Mutating an antibody Fv against a DUF4325 domain protein

The target is a DUF4325 domain-containing protein from Campylobacterales.

Target sequence: MSVVRIKDFLESDFAGSRKVGEIVREDIQNKLSKRNNGVTLDFVGVNMITQSFGDEIIGIMTRVHGIAFIKHNIRLVNHNNDIKDILNYVVRYSKKHFNEDVA

Starting Fv, with VH and VL each numbered sequentially: VH: EVKLEESGGGLVQPGGSMKLSCAASGFSFKRPLVDWVRQSPEKGLEWVAEIIRGKKRYATNYAESVKGRFTISRDDSRSVVYLQMNNLKPEDTGIYYCTGAEMLYWGQGTTLTVSS VL: DIVLTQSPASLAVSLGQRATISCRASESLPGRPGDDLNWFQQKAGQPPKFLIYAVSKLLSGVPARFSGSGSGTDFSLIIHPVEEDDTAVYFCQQESGDTPTFGGGTKLEIK

Folding the sequences together gives this model.
């Protein structure tokens, strides 16, 4: 199981940029393509994320690939309750917008 | 612990050029995002440009008002970000801040005045 | 670009009272999911300071008397109770669109 350490992309405990989230998502997707082992997202040292950051790292892939793909390939560890709440919202929103009944 | 310090501002005539520097300390060598934001009485706070270190290359983006005239660059070995500003206009007048860690850290700003 | 319109442009509030600052976006913030509406404080002679992210979440070290709320196009910053140290200009800011934009600012003075 490959590990993506979110703190490695940050200068602080705050992940507040969609642009940084894009870079993280590229790393996740690269690791998934190489080993097909799934990826663990490790939030050690991270206290705060925005919804835009969360959308980049998990929401987009949920809308493109569906929730089954996320459940199979993505693990989250060391996230606090605020991060958990944001990521749960992002995933729920993205499930509803998965392309099953509209384009 | 992160510190940002802008320099290089001053008075310049319309059509002229100026290069701003942002010296950073306390940043890691990983993928920091750095933005330039300017402030004037007329337009308030205005995002200008960003640079982030990707896997292969730096990615840059610019506000429409400066695209083609401004170039952001960085030298990670010296922990400095630059803003090259060409074909300056009076509306470019303002205080220029560099900001890092997704706008948590701001420098003190450097003043650019574009005037005849 | 998403235009953020703040109101009022300035207000004066008595010590201990409630200050309410509004920010209206020209279109619903496109952060799908989420409203990435942030608030900054700027005291005279200083750079802006980040206060609130994701509409309502306080950054570390920000006092609990600051709060944010809103959704869609309408957002508010509330300071209660107001203290002398709160004299500043307050800016909303969005990062949901392609280009980050800031509101025009609201000057808060303590009577």
């Amino acid at each position: 199981m490959s590990v993506v350490r979110i703190k490695d992309f940050l200068e602080s405990d705050f992940a507040g940029s969609r642009k940084v989230g894009e870079i993280v998502r590229e790393d996740i997707q690269n690791k998934l393509s190489k080993r097909n082992n799934g990826v663990t997202l490790d939030f050690v040292g991270v206290n705060m994320i925005t919804q835009s950051f969360g959308d980049e790292i998990i929401g987009i892939m949920t809308r493109v690939h569906g929730i089954a793909f996320i459940k199979h390939n993505i693990r989250l560890v060391n996230h606090n309750n605020d991060i958990k709440d944001i990521l749960n919202y992002v995933v729920r929103y993205s499930k509803k917008h998965f392309n099953e009944d509209v384009a | 612990e992160v510190k940002l310090e802008e320099s290089g501002g001053g008075l310049v005539q319309p059509g002229g050029s100026m290069k701003l520097s942002c010296a950073a300390s306390g940043f890691s060598f990983k993928r920091p995002l750095v933005d330039w934001v300017r402030q004037s009485p007329e337009k308030g706070l205005e995002w200008v440009a960003e640079i982030i270190r990707g896997k292969k290359r730096y990615a840059t983006n610019y506000a429409e008002s400066v695209k083609g005239r401004f170039t952001i660059s960085r030298d990670d070995s010296r922990s400095v970000v630059y803003l090259q500003m060409n074909n300056l206009k009076p509306e470019d007048t303002g205080i220029y801040y560099c900001t890092g860690a997704e706008m948590l850290y701001w420098g003190q700003g450097t003043t650019l005045t574009v005037s005849s | 670009d998403i235009v953020l319109t703040q109101s009022p442009a300035s207000l004066a509030v008595s010590l201990g009272q409630r200050a309410t600052i509004s920010c209206r976006a020209s279109e619903s913030l496109p952060g799908r999911p989420g409203d990435d509406l942030n608030w900054f404080q700027q005291k005279a002679g200083q750079p802006p300071k980040f206060l609130i992210y994701a509409v309502s979440k306080l950054l570390s070290g920000v006092p609990a008397r600051f709060s944010g709320s809103g959704s869609g196009t309408d957002f508010s910053l509330i300071i209660h109770p107001v203290e002398e140290d709160d004299t500043a200009v307050y800016f909303c800011q969005q990062e949901s669109g392609d280009t980050p934009t800031f509101g025009g600012g609201t000057k808060l003075e303590i009577k």

All structures here are computed models, and the binding outcomes drawn from them are predictions, not measurements.

1. Problem: Is predicted binding lower or higher after VH K55R + VL R32V? Solution: Essentially the same. VH Arg55 trades a glancing contact with target Asp27 for packing against Asn30. VL Val32 keeps the contact with target Tyr93 and adds Asp55, Tyr89 and Val90, while VL Pro33 loses Asp55. The added contacts bring no net benefit, so the starting design remains the current lead.

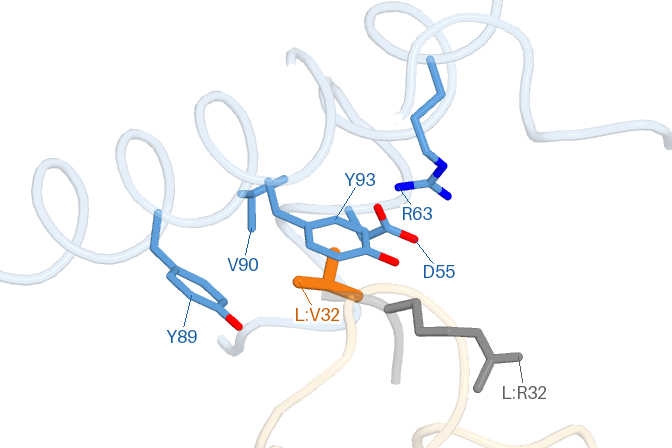
VL R32V near target Asp55, Tyr89, Val90 and Tyr93, with the old side chain gray, the new one orange and target residues blue. Dashes in these pictures mark polar contacts in a single prediction; the text counts only contacts that most of the models share.

2. Problem: Does VH R31I + L104G hurt or help modelled binding? Solution: It hurts badly. VH Arg31 rests against target Phe9 and VH Leu104 against target Phe14, and the mutant cannot be placed reliably. Lost packing on these rings is a plausible cause, but the two mutations cannot be judged separately.

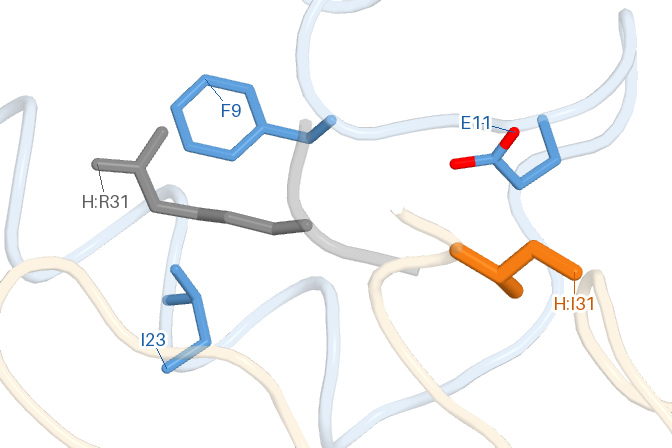
VH R31I, overlaid on the current lead's pose, near target Phe9, Glu11 and Ile23.

3. Problem: Would VL P33V be a gain or a loss for predicted binding? Solution: Neither one. Valine keeps proline's contacts with target Asp55, Val90 and Tyr93, drops Tyr89 and adds a backbone hydrogen bond to Arg18. One small nonpolar residue seems to serve as well as the other, and the current lead stays.

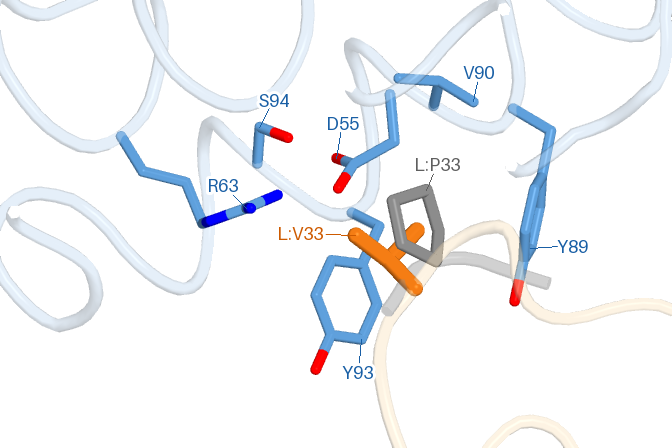
VL P33V beside target Asp55, Tyr89, Val90 and Tyr93.

4. Problem: Does VL Y53N compromise recognition of the target? Solution: Yes, severely, in the prediction. This framework tyrosine lies against target Phe14, Met48, Ile49 and Thr50. With asparagine, no dependable complex emerges, probably because a small polar side chain cannot cover that largely hydrophobic patch.

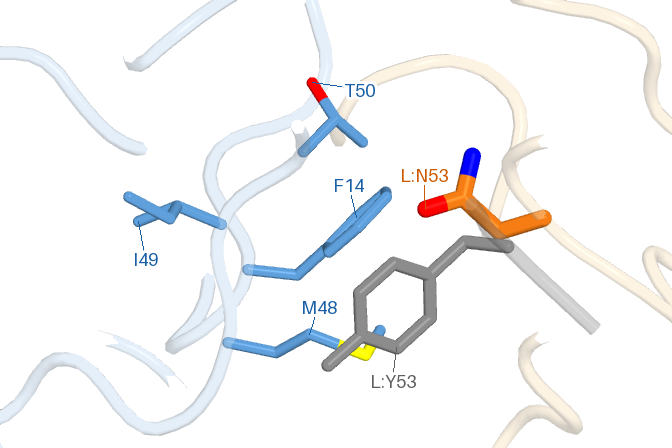
VL Y53N with target Phe14, Met48, Ile49 and Thr50.

5. Problem: What does VL S60K do to predicted binding? Solution: Nothing notable. Serine only grazes target Asp13 and Met48, and lysine merely brushes those and Asn47. No salt bridge forms with Asp13, which suggests a peripheral position. The mutation is not kept.

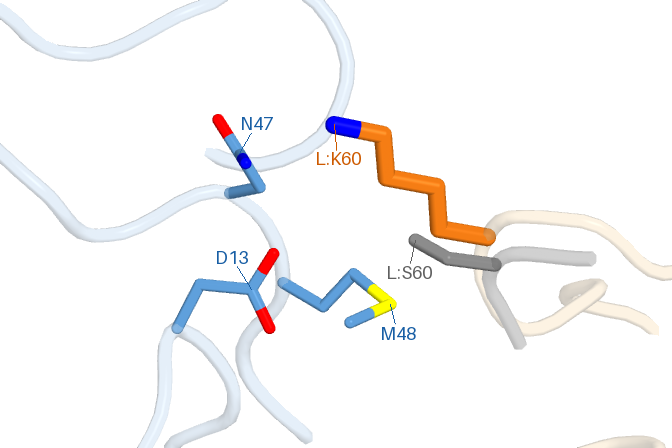
VL S60K near target Asp13, Asn47 and Met48.

6. Problem: Is computed binding lower or higher after VH E102L? Solution: Far lower. The glutamate fits against the target loop at Phe14, Gly16 and Ser17, whereas the leucine mutant has no trustworthy placement. The loop's polar backbone may suit a carboxylate much better than a branched hydrocarbon.

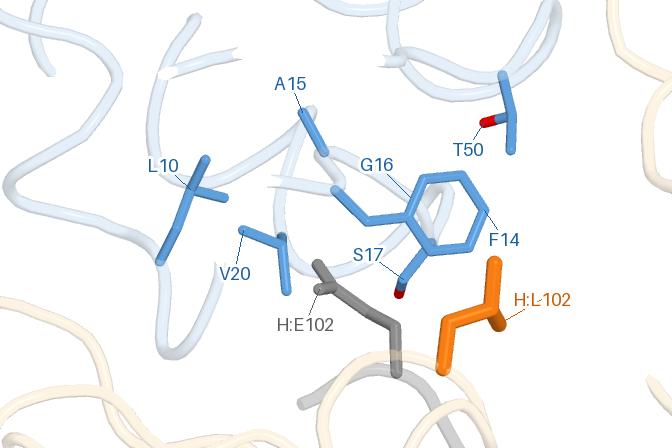
VH E102L beside target Phe14, Ala15, Gly16 and Ser17.

7. Problem: Does VH L104W hurt or help predicted binding? Solution: It hurts greatly. Leucine sits against target Phe14, and with tryptophan the model finds no convincing fit. The much larger indole ring may simply lack room.

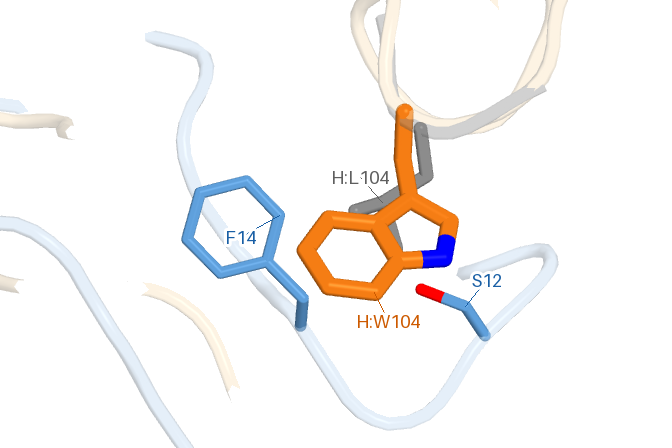
VH L104W with target Ser12 and Phe14.

8. Problem: Would VH K55P be a gain or a loss for modelled binding? Solution: Neither. A faint contact with target Asp27 gives way to packing on target Ile23. Lysine, arginine and proline all appear acceptable here, so this side chain probably contributes little. The current lead is unchanged.

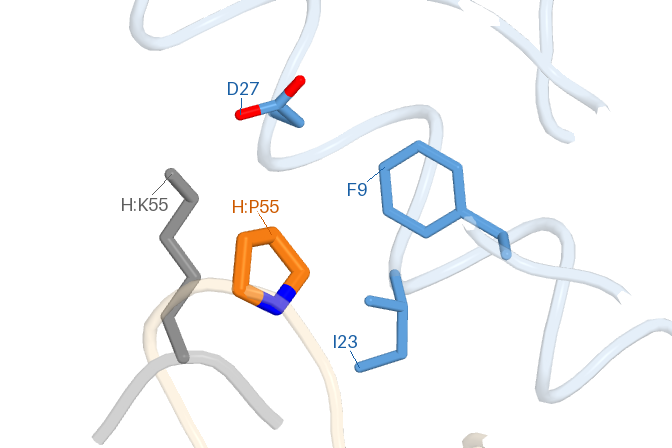
VH K55P near target Phe9, Ile23 and Asp27.

9. Problem: Does VL P33I + L59M compromise recognition? Solution: No, predicted recognition improves, and this mutant becomes the current lead. VL Ile33 retains target Asp55, Tyr89, Val90 and Tyr93 and also reaches Gln51. VL Met59 covers target Phe14 and Met48, as leucine does. Elsewhere, VH Glu102 gains a hydrogen bond to the backbone of target Gly16. Snugger nonpolar packing may be responsible, though neither mutation can take the credit alone.

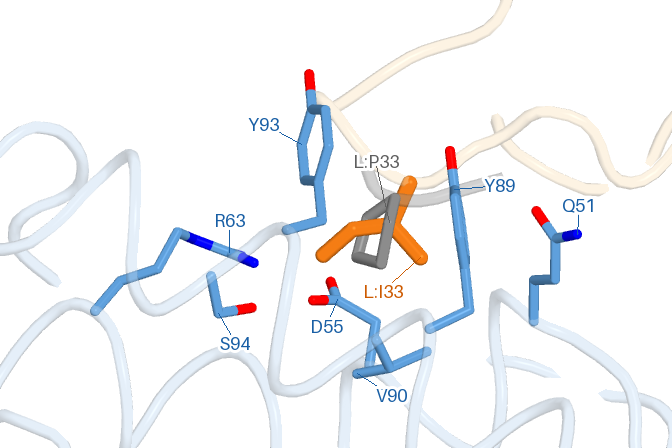
VL P33I among target Gln51, Asp55, Tyr89, Val90 and Tyr93.

10. Problem: What does VL R32F + D36E do to predicted binding? Solution: It weakens it sharply, leaving no reliable complex. In the current lead, VL Arg32 touches target Tyr93 and makes a backbone hydrogen bond to it, while VL Asp36 hydrogen-bonds to target Gln51 and Ser52. Glutamate's extra length could upset those bonds, but the phenylalanine may also be responsible.

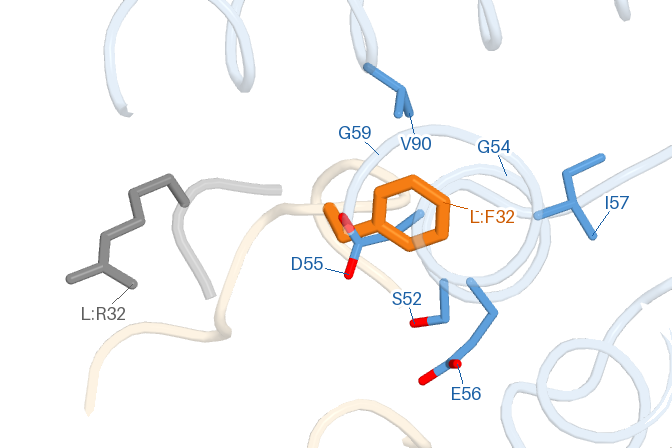
VL R32F, overlaid on the current lead's pose, near target Ser52, Asp55, Glu56 and Val90.

11. Problem: Is predicted binding lower or higher after VH G54R? Solution: Higher. Glycine hardly reaches target Ile23, whereas arginine lies against it and forms salt bridges with target Glu22 and Glu26. A long aliphatic stem with a positive tip appears well matched to this helix face. The mutation joins the current lead.

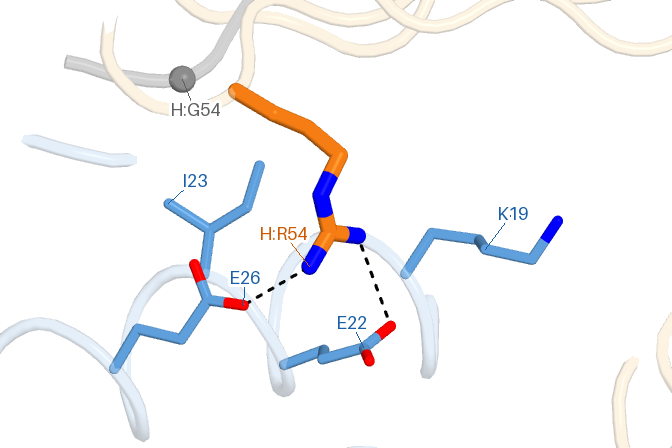
VH G54R beside target Lys19, Glu22, Ile23 and Glu26.

12. Problem: Does VH L104F hurt or help computed binding? Solution: It hurts a great deal. Phenylalanine keeps leucine's contact with target Phe14 and adds Ser12, so the contacts do not explain the drop. Together with the tryptophan result, it suggests that shape matters here beyond hydrophobicity.

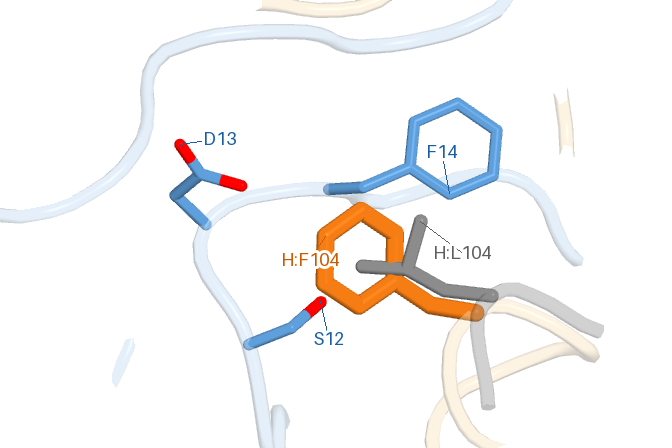
VH L104F with target Ser12, Asp13 and Phe14.

13. Problem: Would VL R32W + D36Q be a gain or a loss? Solution: A large predicted loss. VL Trp32 spreads over target Asp55, Arg63, Tyr89 and Tyr93 but gives up the backbone hydrogen bond to Tyr93. VL Gln36 hydrogen-bonds to target Thr50 and Ser52, yet lacks aspartate's bonds to the backbone of Gln51 and Ser52. The lost bonds may outweigh the new packing, although the two positions again change together.

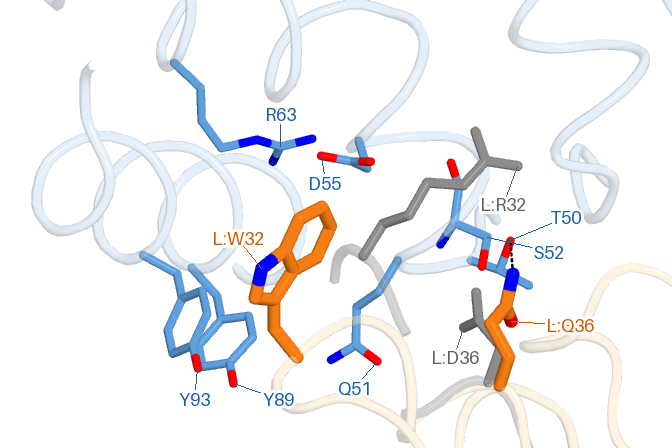
VL R32W + D36Q with target Thr50, Gln51, Ser52, Asp55, Arg63, Tyr89 and Tyr93.

14. Problem: Does VL G34P compromise recognition? Solution: No, modelled recognition improves, and the proline is carried forward. In the current lead, glycine only skims target Gln51, while proline presses against target Tyr93. Nearby, VL Gly31 gains a backbone hydrogen bond to target Arg63. Proline restricts the backbone, so it may also hold CDR-L1 in a useful shape.

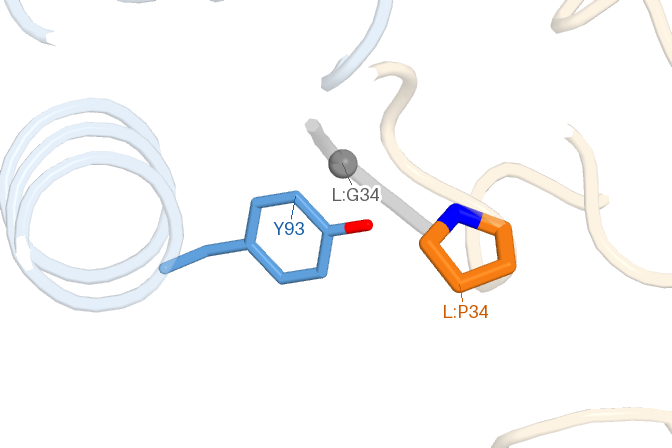
VL G34P beside target Tyr93, with the earlier binder overlaid on the mutant's pose.

15. Problem: What does VH A101G + VL S96R do to predicted binding? Solution: It strengthens it, and both mutations enter the current lead. Their own contacts offer no explanation: VH residue 101 still grazes target Glu11, Ser12 and Phe14, and VL residue 96 keeps its backbone hydrogen bond to target Arg18. Elsewhere, VH Tyr105 picks up target Ser12 and VL Tyr53 picks up target Thr50, while VL Asp36 and Glu95 give up some hydrogen bonding. The interface may be settling slightly differently.

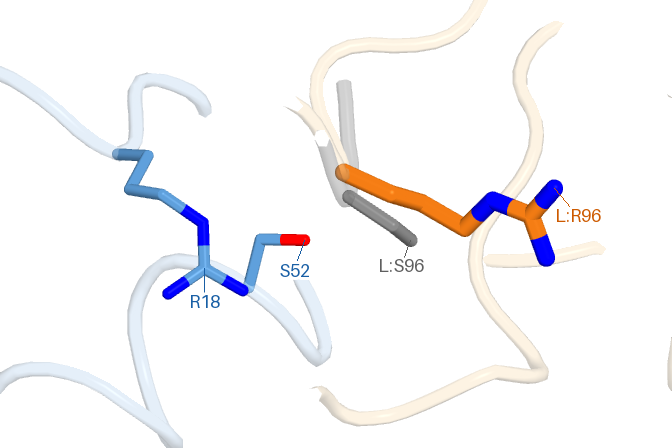
VL S96R near target Arg18 and Ser52.

16. Problem: Is modelled binding lower or higher after VH S28T + VL P34G? Solution: Much lower. VH residue 28 only shifts a light contact from target Glu11 to Leu10. Restoring VL Gly34 removes the packing on target Tyr93, and CDR-L1 also loses hydrogen bonds to target Arg63 and Tyr89. Since the proline helps on its own, its removal is the likelier cause.

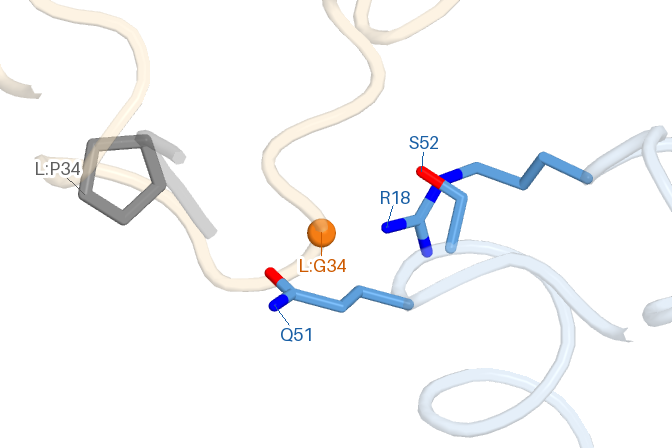
VL P34G near target Arg18, Gln51 and Ser52, with the earlier binder overlaid on the mutant's pose.

17. Problem: Does VL D35L + E95N hurt or help predicted binding? Solution: It hurts. VL Asp35 hydrogen-bonds to target Tyr89 and, through its backbone, to Gln51, whereas leucine makes no lasting contact. VL residue 95 stays at the fringe of target Gly16, Ser17 and Ser52. The lost aspartate bonds are the more obvious explanation, though neither mutation is tested alone.

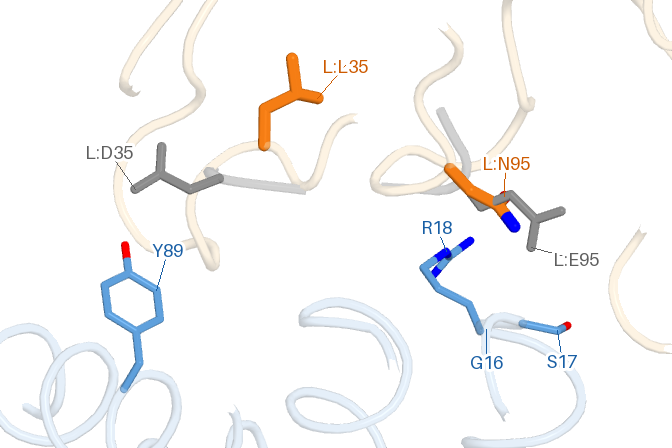
VL D35L + E95N with target Gly16, Ser17, Arg18 and Tyr89.

18. Problem: Would VH P32Y + VL I33V be a gain or a loss for computed binding? Solution: Neither one, so the current lead stands. VH Tyr32 keeps the contact with target Glu11 and adds a backbone hydrogen bond to it. VL Val33 loses target Val90 but gains a backbone hydrogen bond to Asp55. As before, valine appears tolerated here.

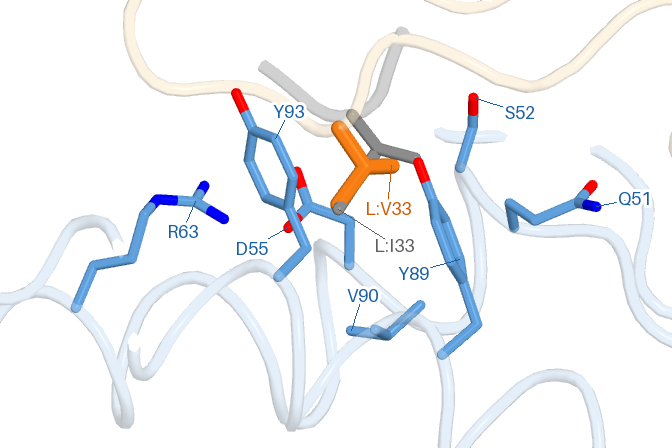
VL I33V among target Gln51, Asp55, Tyr89, Val90 and Tyr93.

The best design overall is mutant 15, which is predicted to bind far better than the start and has a confidently modelled interface. It carries VH G54R + A101G and VL P33I + G34P + L59M + S96R.

Final sequence: VH: EVKLEESGGGLVQPGGSMKLSCAASGFSFKRPLVDWVRQSPEKGLEWVAEIIRRKKRYATNYAESVKGRFTISRDDSRSVVYLQMNNLKPEDTGIYYCTGGEMLYWGQGTTLTVSS VL: DIVLTQSPASLAVSLGQRATISCRASESLPGRIPDDLNWFQQKAGQPPKFLIYAVSKLMSGVPARFSGSGSGTDFSLIIHPVEEDDTAVYFCQQERGDTPTFGGGTKLEIK

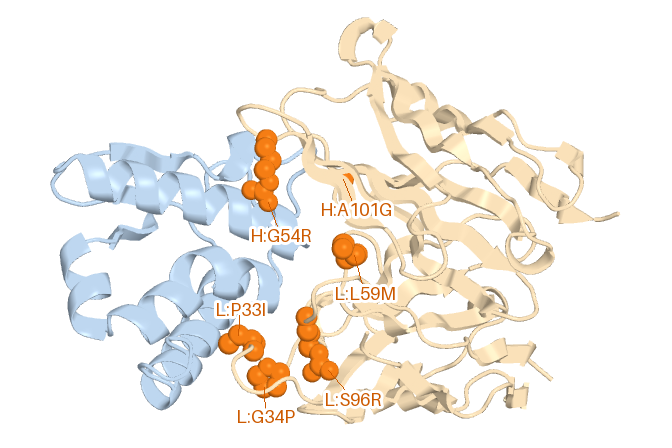
The final complex, with the target pale blue, the binder pale orange and side chains that differ from the start as orange spheres.

So what does this target want? The predictions favor hydrophobic cover around target Phe14 and Met48, supplied by VL Phe50, Tyr53 and Met59, and a glutamate at VH 102 to meet the backbone of target Gly16 and Ser17. They also favor keeping VH Leu104, even though it makes no clear target contact in the final model. Along the adjoining helix they favor complementary charges, with VH Glu50 facing target Lys19 and VH Arg54 facing target Glu22 and Glu26.

In CDR-L1, the models prefer a modest nonpolar residue at VL 33 against target Tyr89, Val90 and Tyr93, a proline at VL 34, and aspartates at VL 35 and 36 for hydrogen bonds to target Gln51, Ser52 and Tyr89. The case for those aspartates, like that for VH Gly101 and VL Met59 and Arg96, rests on paired mutations.

The predictions argue against aromatic rings at VH 104, leucine at VH 102, asparagine at VL 53, and an aromatic VL 32 combined with a longer side chain at VL 36. VH 55 and VL 60 accept the substitutions tried but offer no predicted gain.